The surface this binder covered was a patch of helices and loops on the UPF0201 protein MmiEs2_15170 from Methanimicrococcus, where acidic side chains mingled with prolines and other nonpolar groups. The binder, a 69-residue minibinder, met it with two helices. Every structure and effect described here was computed, with designs judged at their predicted interfaces, and nothing was measured.

The target sequence was: MIHAKITFSAPVYATEDSEKVKAAVSNMVNYGRPKAEEVLPESVSGANHTHEENKTASDDKNPFISDAENIKETAIAVGDLDLLSSIHYLIRKEEIIDTANTALTDGIDETGCKTFVALNKQAALMKHLSFPADTEPLGSVYLEIKAETPDELLKIIDWLTPPTKEGVPVYELKFNEL

The starting design was: EEEEEEETEEERRRRSAKRQRKRRLLLMLLRKMAKLQKEINDENGSEEKKEYARRKIRRYMRLYRKLMQ

Structure prediction before any mutation:
Amino acid sequence: MIHAKITFSAPVYATEDSEKVKAAVSNMVNYGRPKAEEVLPESVSGANHTHEENKTASDDKNPFISDAENIKETAIAVGDLDLLSSIHYLIRKEEIIDTANTALTDGIDETGCKTFVALNKQAALMKHLSFPADTEPLGSVYLEIKAETPDELLKIIDWLTPPTKEGVPVYELKFNEL
Amino acid sequence: EEEEEEETEEERRRRSAKRQRKRRLLLMLLRKMAKLQKEINDENGSEEKKEYARRKIRRYMRLYRKLMQ
Repeated sequence: MIHAKITFSAPVYATEDSEKVKAAVSNMVNYGRPKAEEVLPESVSGANHTHEENKTASDDKNPFISDAENIKETAIAVGDLDLLSSIHYLIRKEEIIDTANTALTDGIDETGCKTFVALNKQAALMKHLSFPADTEPLGSVYLEIKAETPDELLKIIDWLTPPTKEGVPVYELKFNEL
Repeated sequence: EEEEEEETEEERRRRSAKRQRKRRLLLMLLRKMAKLQKEINDENGSEEKKEYARRKIRRYMRLYRKLMQ
């Protein structure tokens, strides 16, 4: 069994309804999951530093990076590979396997062990999976997948987004075989 | 008044380590693609396996090109 740390997070800006943002995160981890097995997102005060951001004492004149100024809390769900089960289903339901593979691949960092992907926050609230084209003003639902090795990360990505022919997976990898 | 941004030794070490990890990832991708190409060239292999291999090669090549830039 591959060991990985899965994190879904979304900022809650001062102008946003905290319960709606938590619902957006909840929808991405709980869709199709029995209610007794649902993972409850947590609220953490302030901005989330999933990229281990060490903000140097730079001026806050760049409005595109001033997340902490307007973020009152962050909705977070953390778990193992099982946390990806809803995304696995939604990728197929929405017929976006090739798009999801592109997003997951593009998010791979220089270690090869992590990928970081933005999911449309409004779509998530409506129980749809969509990848924003540009940075969203009120942030996104962010997905981080951290594996122990690059090979394991690629296996997770292959499980989520197998090769397709005419939009249909050529075959499926089984979760219990990761 | 020469404010040349001098790179610290720690920054230099981080940059070198980054290049080495990237190089190892690129070599891993090349090895994976070579193995898949052998599966495609195996005339006794199933067409399903060959189709899977061809599509995986395209995906690994895209990642390879991304890392080269």

Each trial edited the best design so far, called the reference. Edited residues always belonged to the binder, and residues numbered 98 or higher belong to the target.

The first trial changed Leu25 to Phe in helix 1 and Tyr52 to Gly in helix 2, and came out ahead in the prediction. Leucine had only grazed the target's Gly112 and Pro150, whereas the larger ring rested against both, plus Ile108 and Leu154. Glycine gave up the tyrosine's packing and its hydrogen bond to Tyr171, which bonded to the binder's Lys56 instead. Neither edit could be credited alone, and both entered the reference.

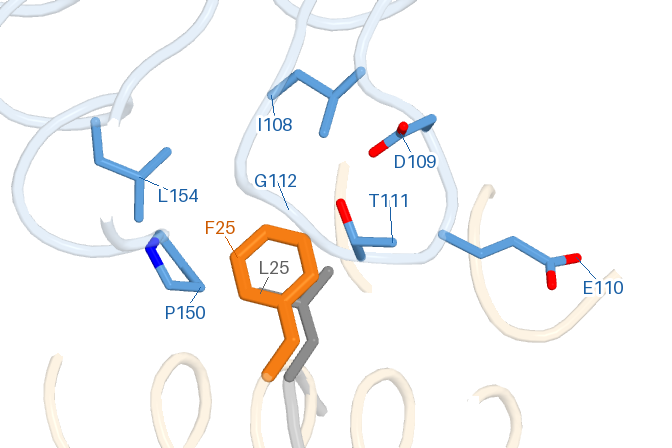
Leu25 to Phe near Ile108, Gly112, Pro150 and Leu154, with the old side chain gray, the new one orange and target residues blue. Here and below, any dashes link polar atoms that lie close in one sampled model; a bond that most other predictions lack is treated as absent in the text.

Trial two, Arg55 to Leu in helix 2, made binding more likely, by the model. Arginine had touched Pro163 and Thr164 and hydrogen-bonded to the latter's backbone. Leucine kept only Pro163, so a compact nonpolar group perhaps suited the proline ring better. The edit was carried forward.

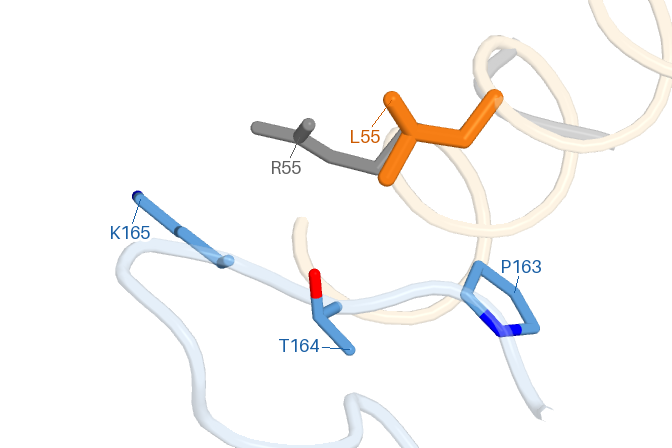
Arg55 to Leu beside the target's Pro163 and Thr164.

Trial three paired Glu51 to Lys with Arg59 to Ala, both in helix 2, and fell far behind in the prediction. The binder could no longer be placed reliably. Glu51 had made no lasting contact, but Arg59 had formed a salt bridge with Asp98 and hydrogen bonds to Asn101 and the Thr161 backbone, making its loss the likelier cause.

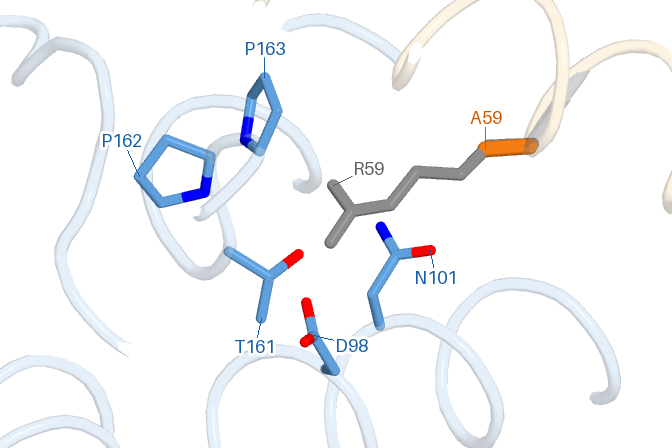
Arg59 to Ala, overlaid on the earlier pose, near Asp98, Asn101 and Thr161.

In trial four, Arg59 to His alone left the design far less likely to bind, by the model. Histidine kept the Asn101 contacts but lost Asp98 and Thr161. Shorter and mostly uncharged, it apparently could not span the same partners.

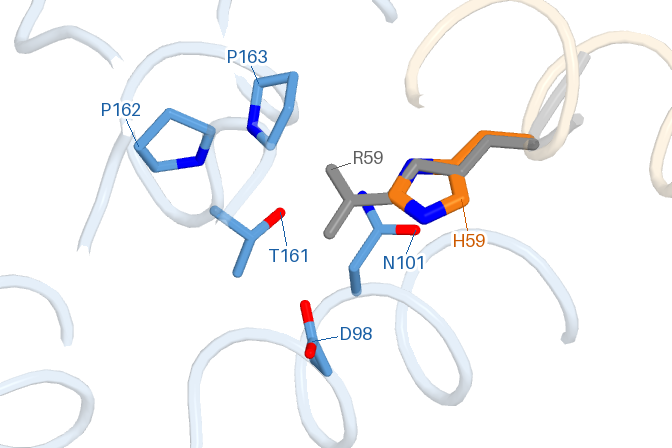
Arg59 to His among Asp98, Asn101 and Thr161.

Trial five, Glu48 to Asp and Tyr60 to Met in helix 2, finished about level in the prediction. Position 48 exchanged a glancing touch on Val170 for a salt bridge with Lys165, while position 60 lost its hold on Leu154. Gain and loss may have cancelled, and the reference stood.

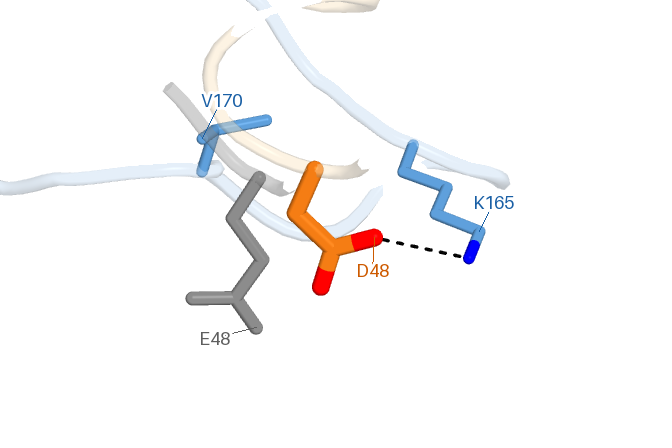
Glu48 to Asp near Lys165 and Val170.

With Lys22 to Glu and Phe25 to Leu in helix 1, trial six came out far behind in the prediction. No dependable pose emerged. The ring that lay against Ile108, Gly112 and Pro150 was gone, and an acid replaced a lysine that had brushed the acidic Glu110. Either could have hurt.

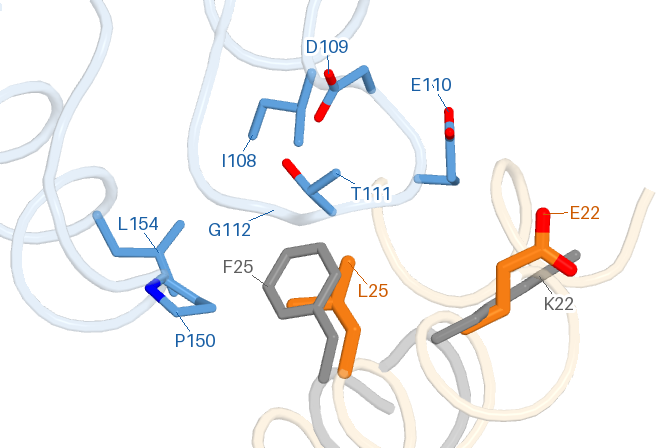
Lys22 to Glu and Phe25 to Leu near Ile108, Glu110, Gly112 and Pro150.

Trial seven changed Lys32 to Leu in helix 1, and the design was about as likely to bind as before, by the model. The salt bridge with Asp151 vanished and the contact with Leu154 faded, suggesting that neither mattered much. The reference kept its lysine.

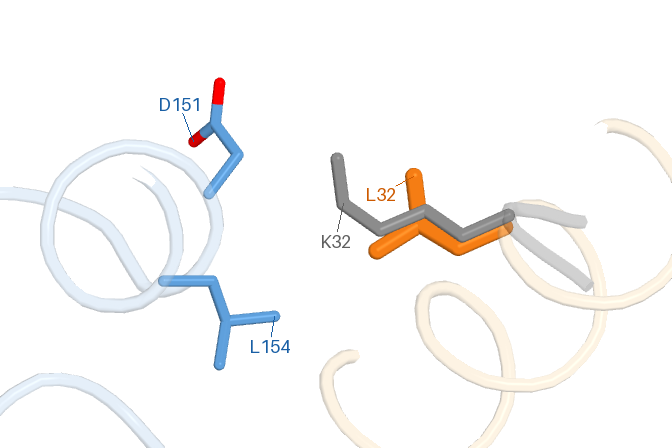
Lys32 to Leu beside Asp151 and Leu154.

Tyr60 to Leu and Leu63 to Arg, in helix 2, put trial eight far behind in the prediction. The binder's placement became uncertain. Tyr60 had leaned on Leu154, and Leu63 on Thr105 and Ile108. Since trial five had tolerated losing the tyrosine, a charge forced against Ile108 seemed the stronger suspect.

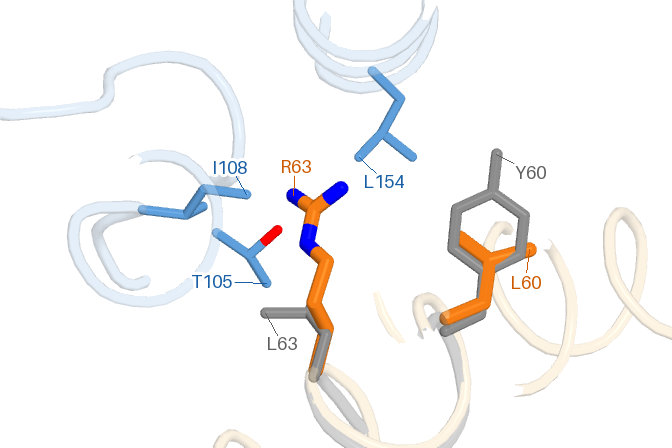
Tyr60 to Leu and Leu63 to Arg, overlaid on the earlier pose, near Thr105, Ile108 and Leu154.

Trial nine combined Lys22 to Asn with Phe25 to Leu, and binding became far less likely, by the model. Asparagine skimmed Glu110 as lysine had, but leucine lost Ile108 and hardly reached Gly112 and Pro150. The binder's Tyr60 also left Leu154, and its Arg62 lost a salt bridge with Asp106. With no added acid to blame, the evidence leaned toward the missing ring, without isolating it.

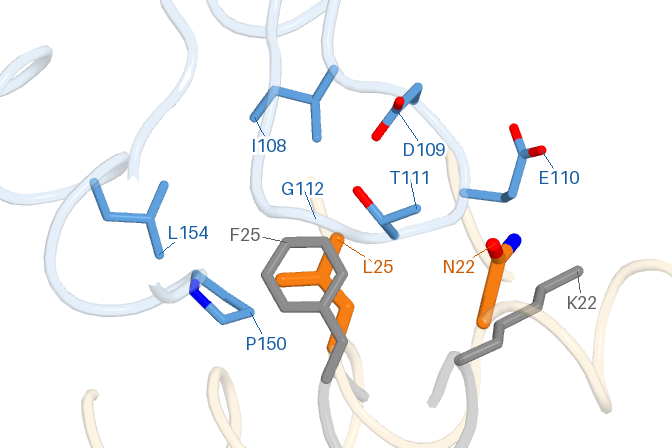
Lys22 to Asn and Phe25 to Leu near Ile108, Glu110, Gly112 and Pro150.

Trial ten, Phe25 to Gln with Glu51 to Tyr, ended far behind in the prediction. The model found no convincing pose. Glu51 had had no steady partner to lose, so the probable trouble was a polar amide replacing the ring between Ile108 and Pro150.

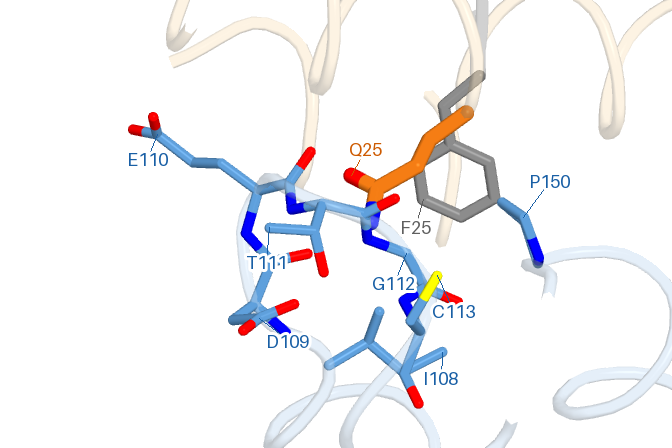
Phe25 to Gln, overlaid on the earlier pose, near Ile108, Gly112 and Pro150.

In trial eleven, Lys56 to Trp in helix 2 made the design far less likely to bind, by the model. Tryptophan lay against Asp158 and Pro163 but lost lysine's salt bridge with Asp158 and hydrogen bond to Tyr171. The binder's Lys66 also lost a hydrogen bond to the Asp106 backbone. New contacts from its Leu55, Arg59 and Tyr60 apparently could not replace the charge pairing.

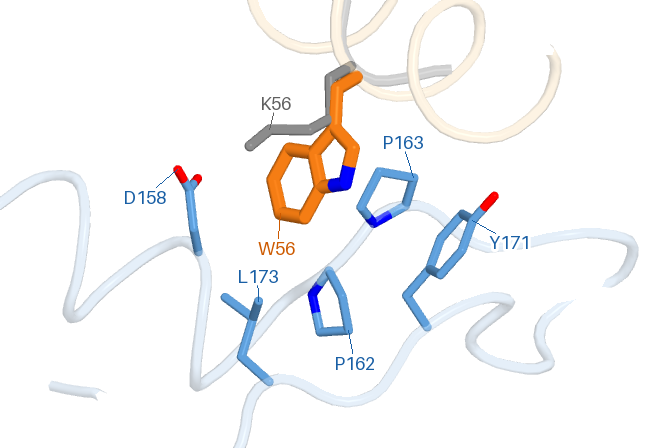
Lys56 to Trp, with the old binder overlaid on the new pose, near Asp158, Pro163 and Tyr171.

Trial twelve took Met28 to Lys in helix 1 and Gly52 to Arg in helix 2, and came out behind in the prediction. Lysine gained a salt bridge with Asp151 but dropped methionine's contact with Leu154. Arginine settled on Tyr171, which lost its hydrogen bond to the binder's Lys56. Either loss might have outweighed the gains.

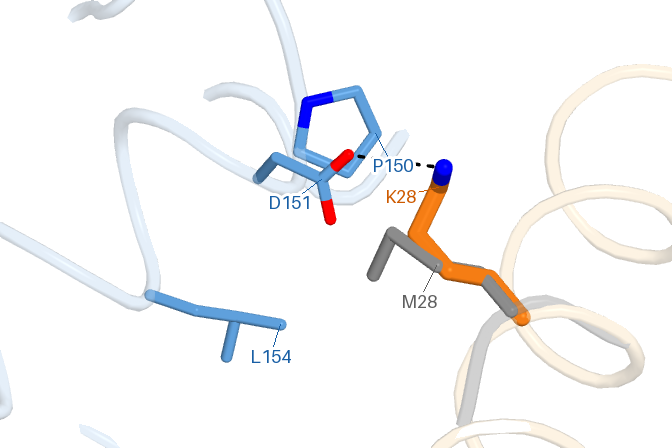
Met28 to Lys beside Pro150, Asp151 and Leu154.

For trial thirteen, Lys22 to Met made binding less likely, by the model. Methionine sat more fully against Glu110, and the binder's Phe25 gained Leu154, so the contacts did not explain the result. Removing a positive charge near an acid was a plausible cost.

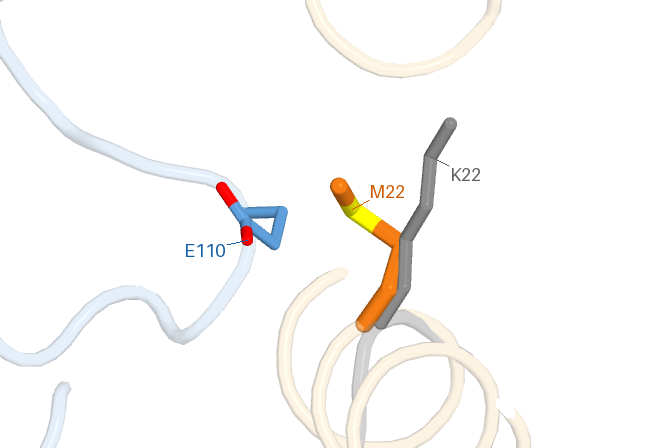
Lys22 to Met next to Glu110.

Trial fourteen, Leu67 to Pro near the end of helix 2, landed far behind in the prediction. Leucine had only brushed Asp109 and Glu110. Proline made no lasting contact, and the binder sat differently, possibly because proline disturbed the helix.

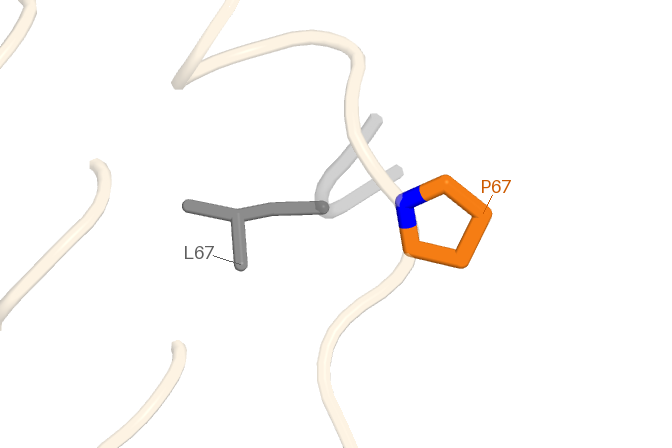
Leu67 to Pro, with the old binder overlaid on the new pose and no target residue close enough to draw.

Phe25 to Asp, alone in trial fifteen, left binding far less likely, by the model. The binder had no trustworthy placement. A small, charged group presumably could neither fill the space by Ile108, Gly112 and Pro150 nor tolerate burial there.

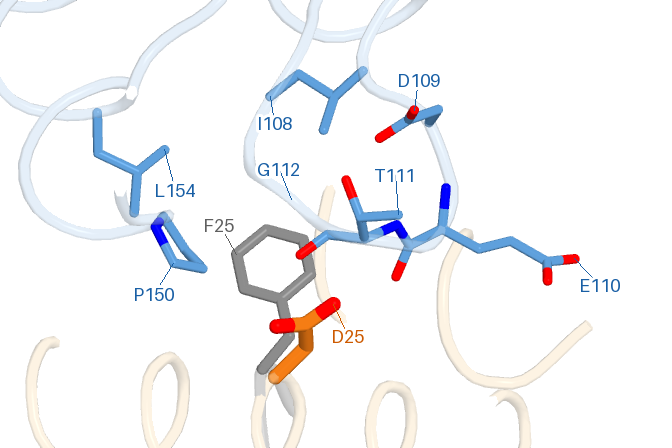
Phe25 to Asp, overlaid on the earlier pose, near Ile108, Gly112 and Pro150.

Trial sixteen changed Arg59 to Glu and Leu67 to Glu, and came out far behind in the prediction. The pose shifted, leaving Glu59 against Glu110, without arginine's former partners, and Glu67 near the like charge of Asp151. Added acids seemed ill suited to this acidic surface.

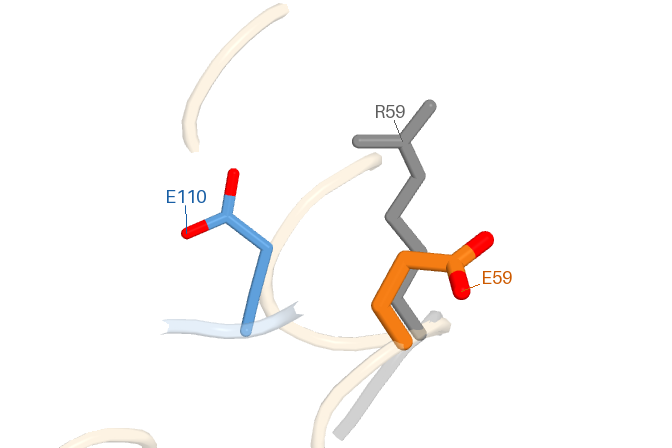
Arg59 to Glu, with the old binder overlaid on the new pose, near Glu110.

In trial seventeen, Arg21 to Ala in helix 1 came out ahead in the prediction. Arginine had formed a salt bridge with Glu110 in the starting design, but in the reference it merely grazed Thr111. Alanine touched both only lightly, so the contacts offered no clear reason for the gain. The edit was kept.

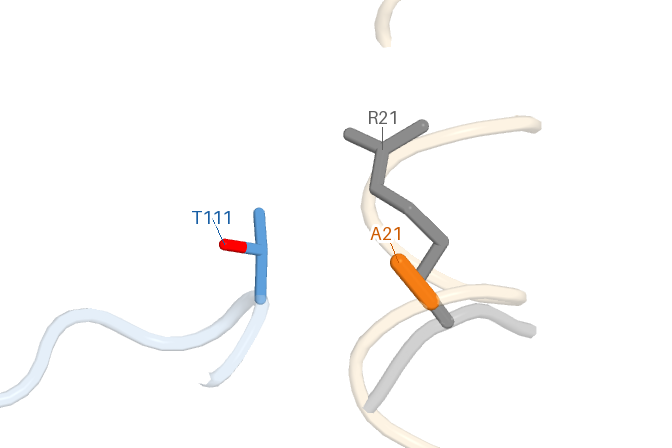
Arg21 to Ala beside Thr111.

That design, carrying Ala21, Phe25, Gly52 and Leu55, was the best overall. It had a confidently predicted interface and was far more likely to bind than the start, by the model.

Its sequence was: EEEEEEETEEERRRRSAKRQAKRRFLLMLLRKMAKLQKEINDENGSEEKKEGARLKIRRYMRLYRKLMQ

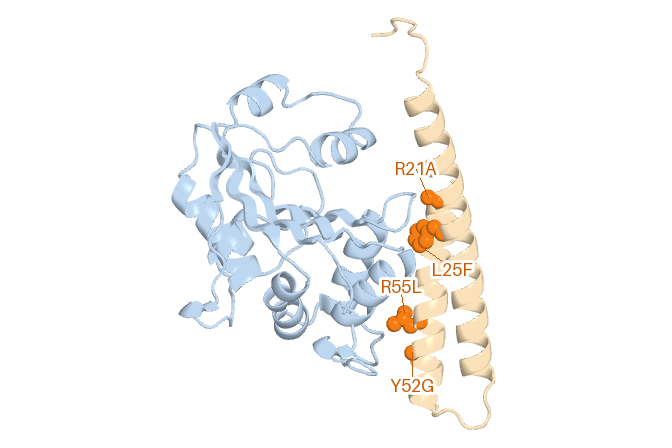
The final complex, with the target pale blue, the binder pale orange and side chains that differ from the start as orange spheres.

The predictions favored a binder that covered this target's nonpolar spots and met its acids with well-placed positive charges. The clearest preferences were phenylalanine at 25 against Ile108, Gly112 and Pro150, arginine at 59 linking Asp98, Asn101 and Thr161, and lysine at 56 between Asp158 and Tyr171. They also favored leucine at 55 on Pro163, lysine at 22 by Glu110 and alanine over arginine at 21. Paired edits gave weaker support to nonpolar Met28 and Leu63 and to a small residue at 52. The salt bridge from Lys32 looked dispensable, and extra contacts alone guaranteed nothing. The things to avoid, by the model, were smaller or polar groups at 25, losing the charge at 56 or 59, acids facing the target's own, and proline at 67.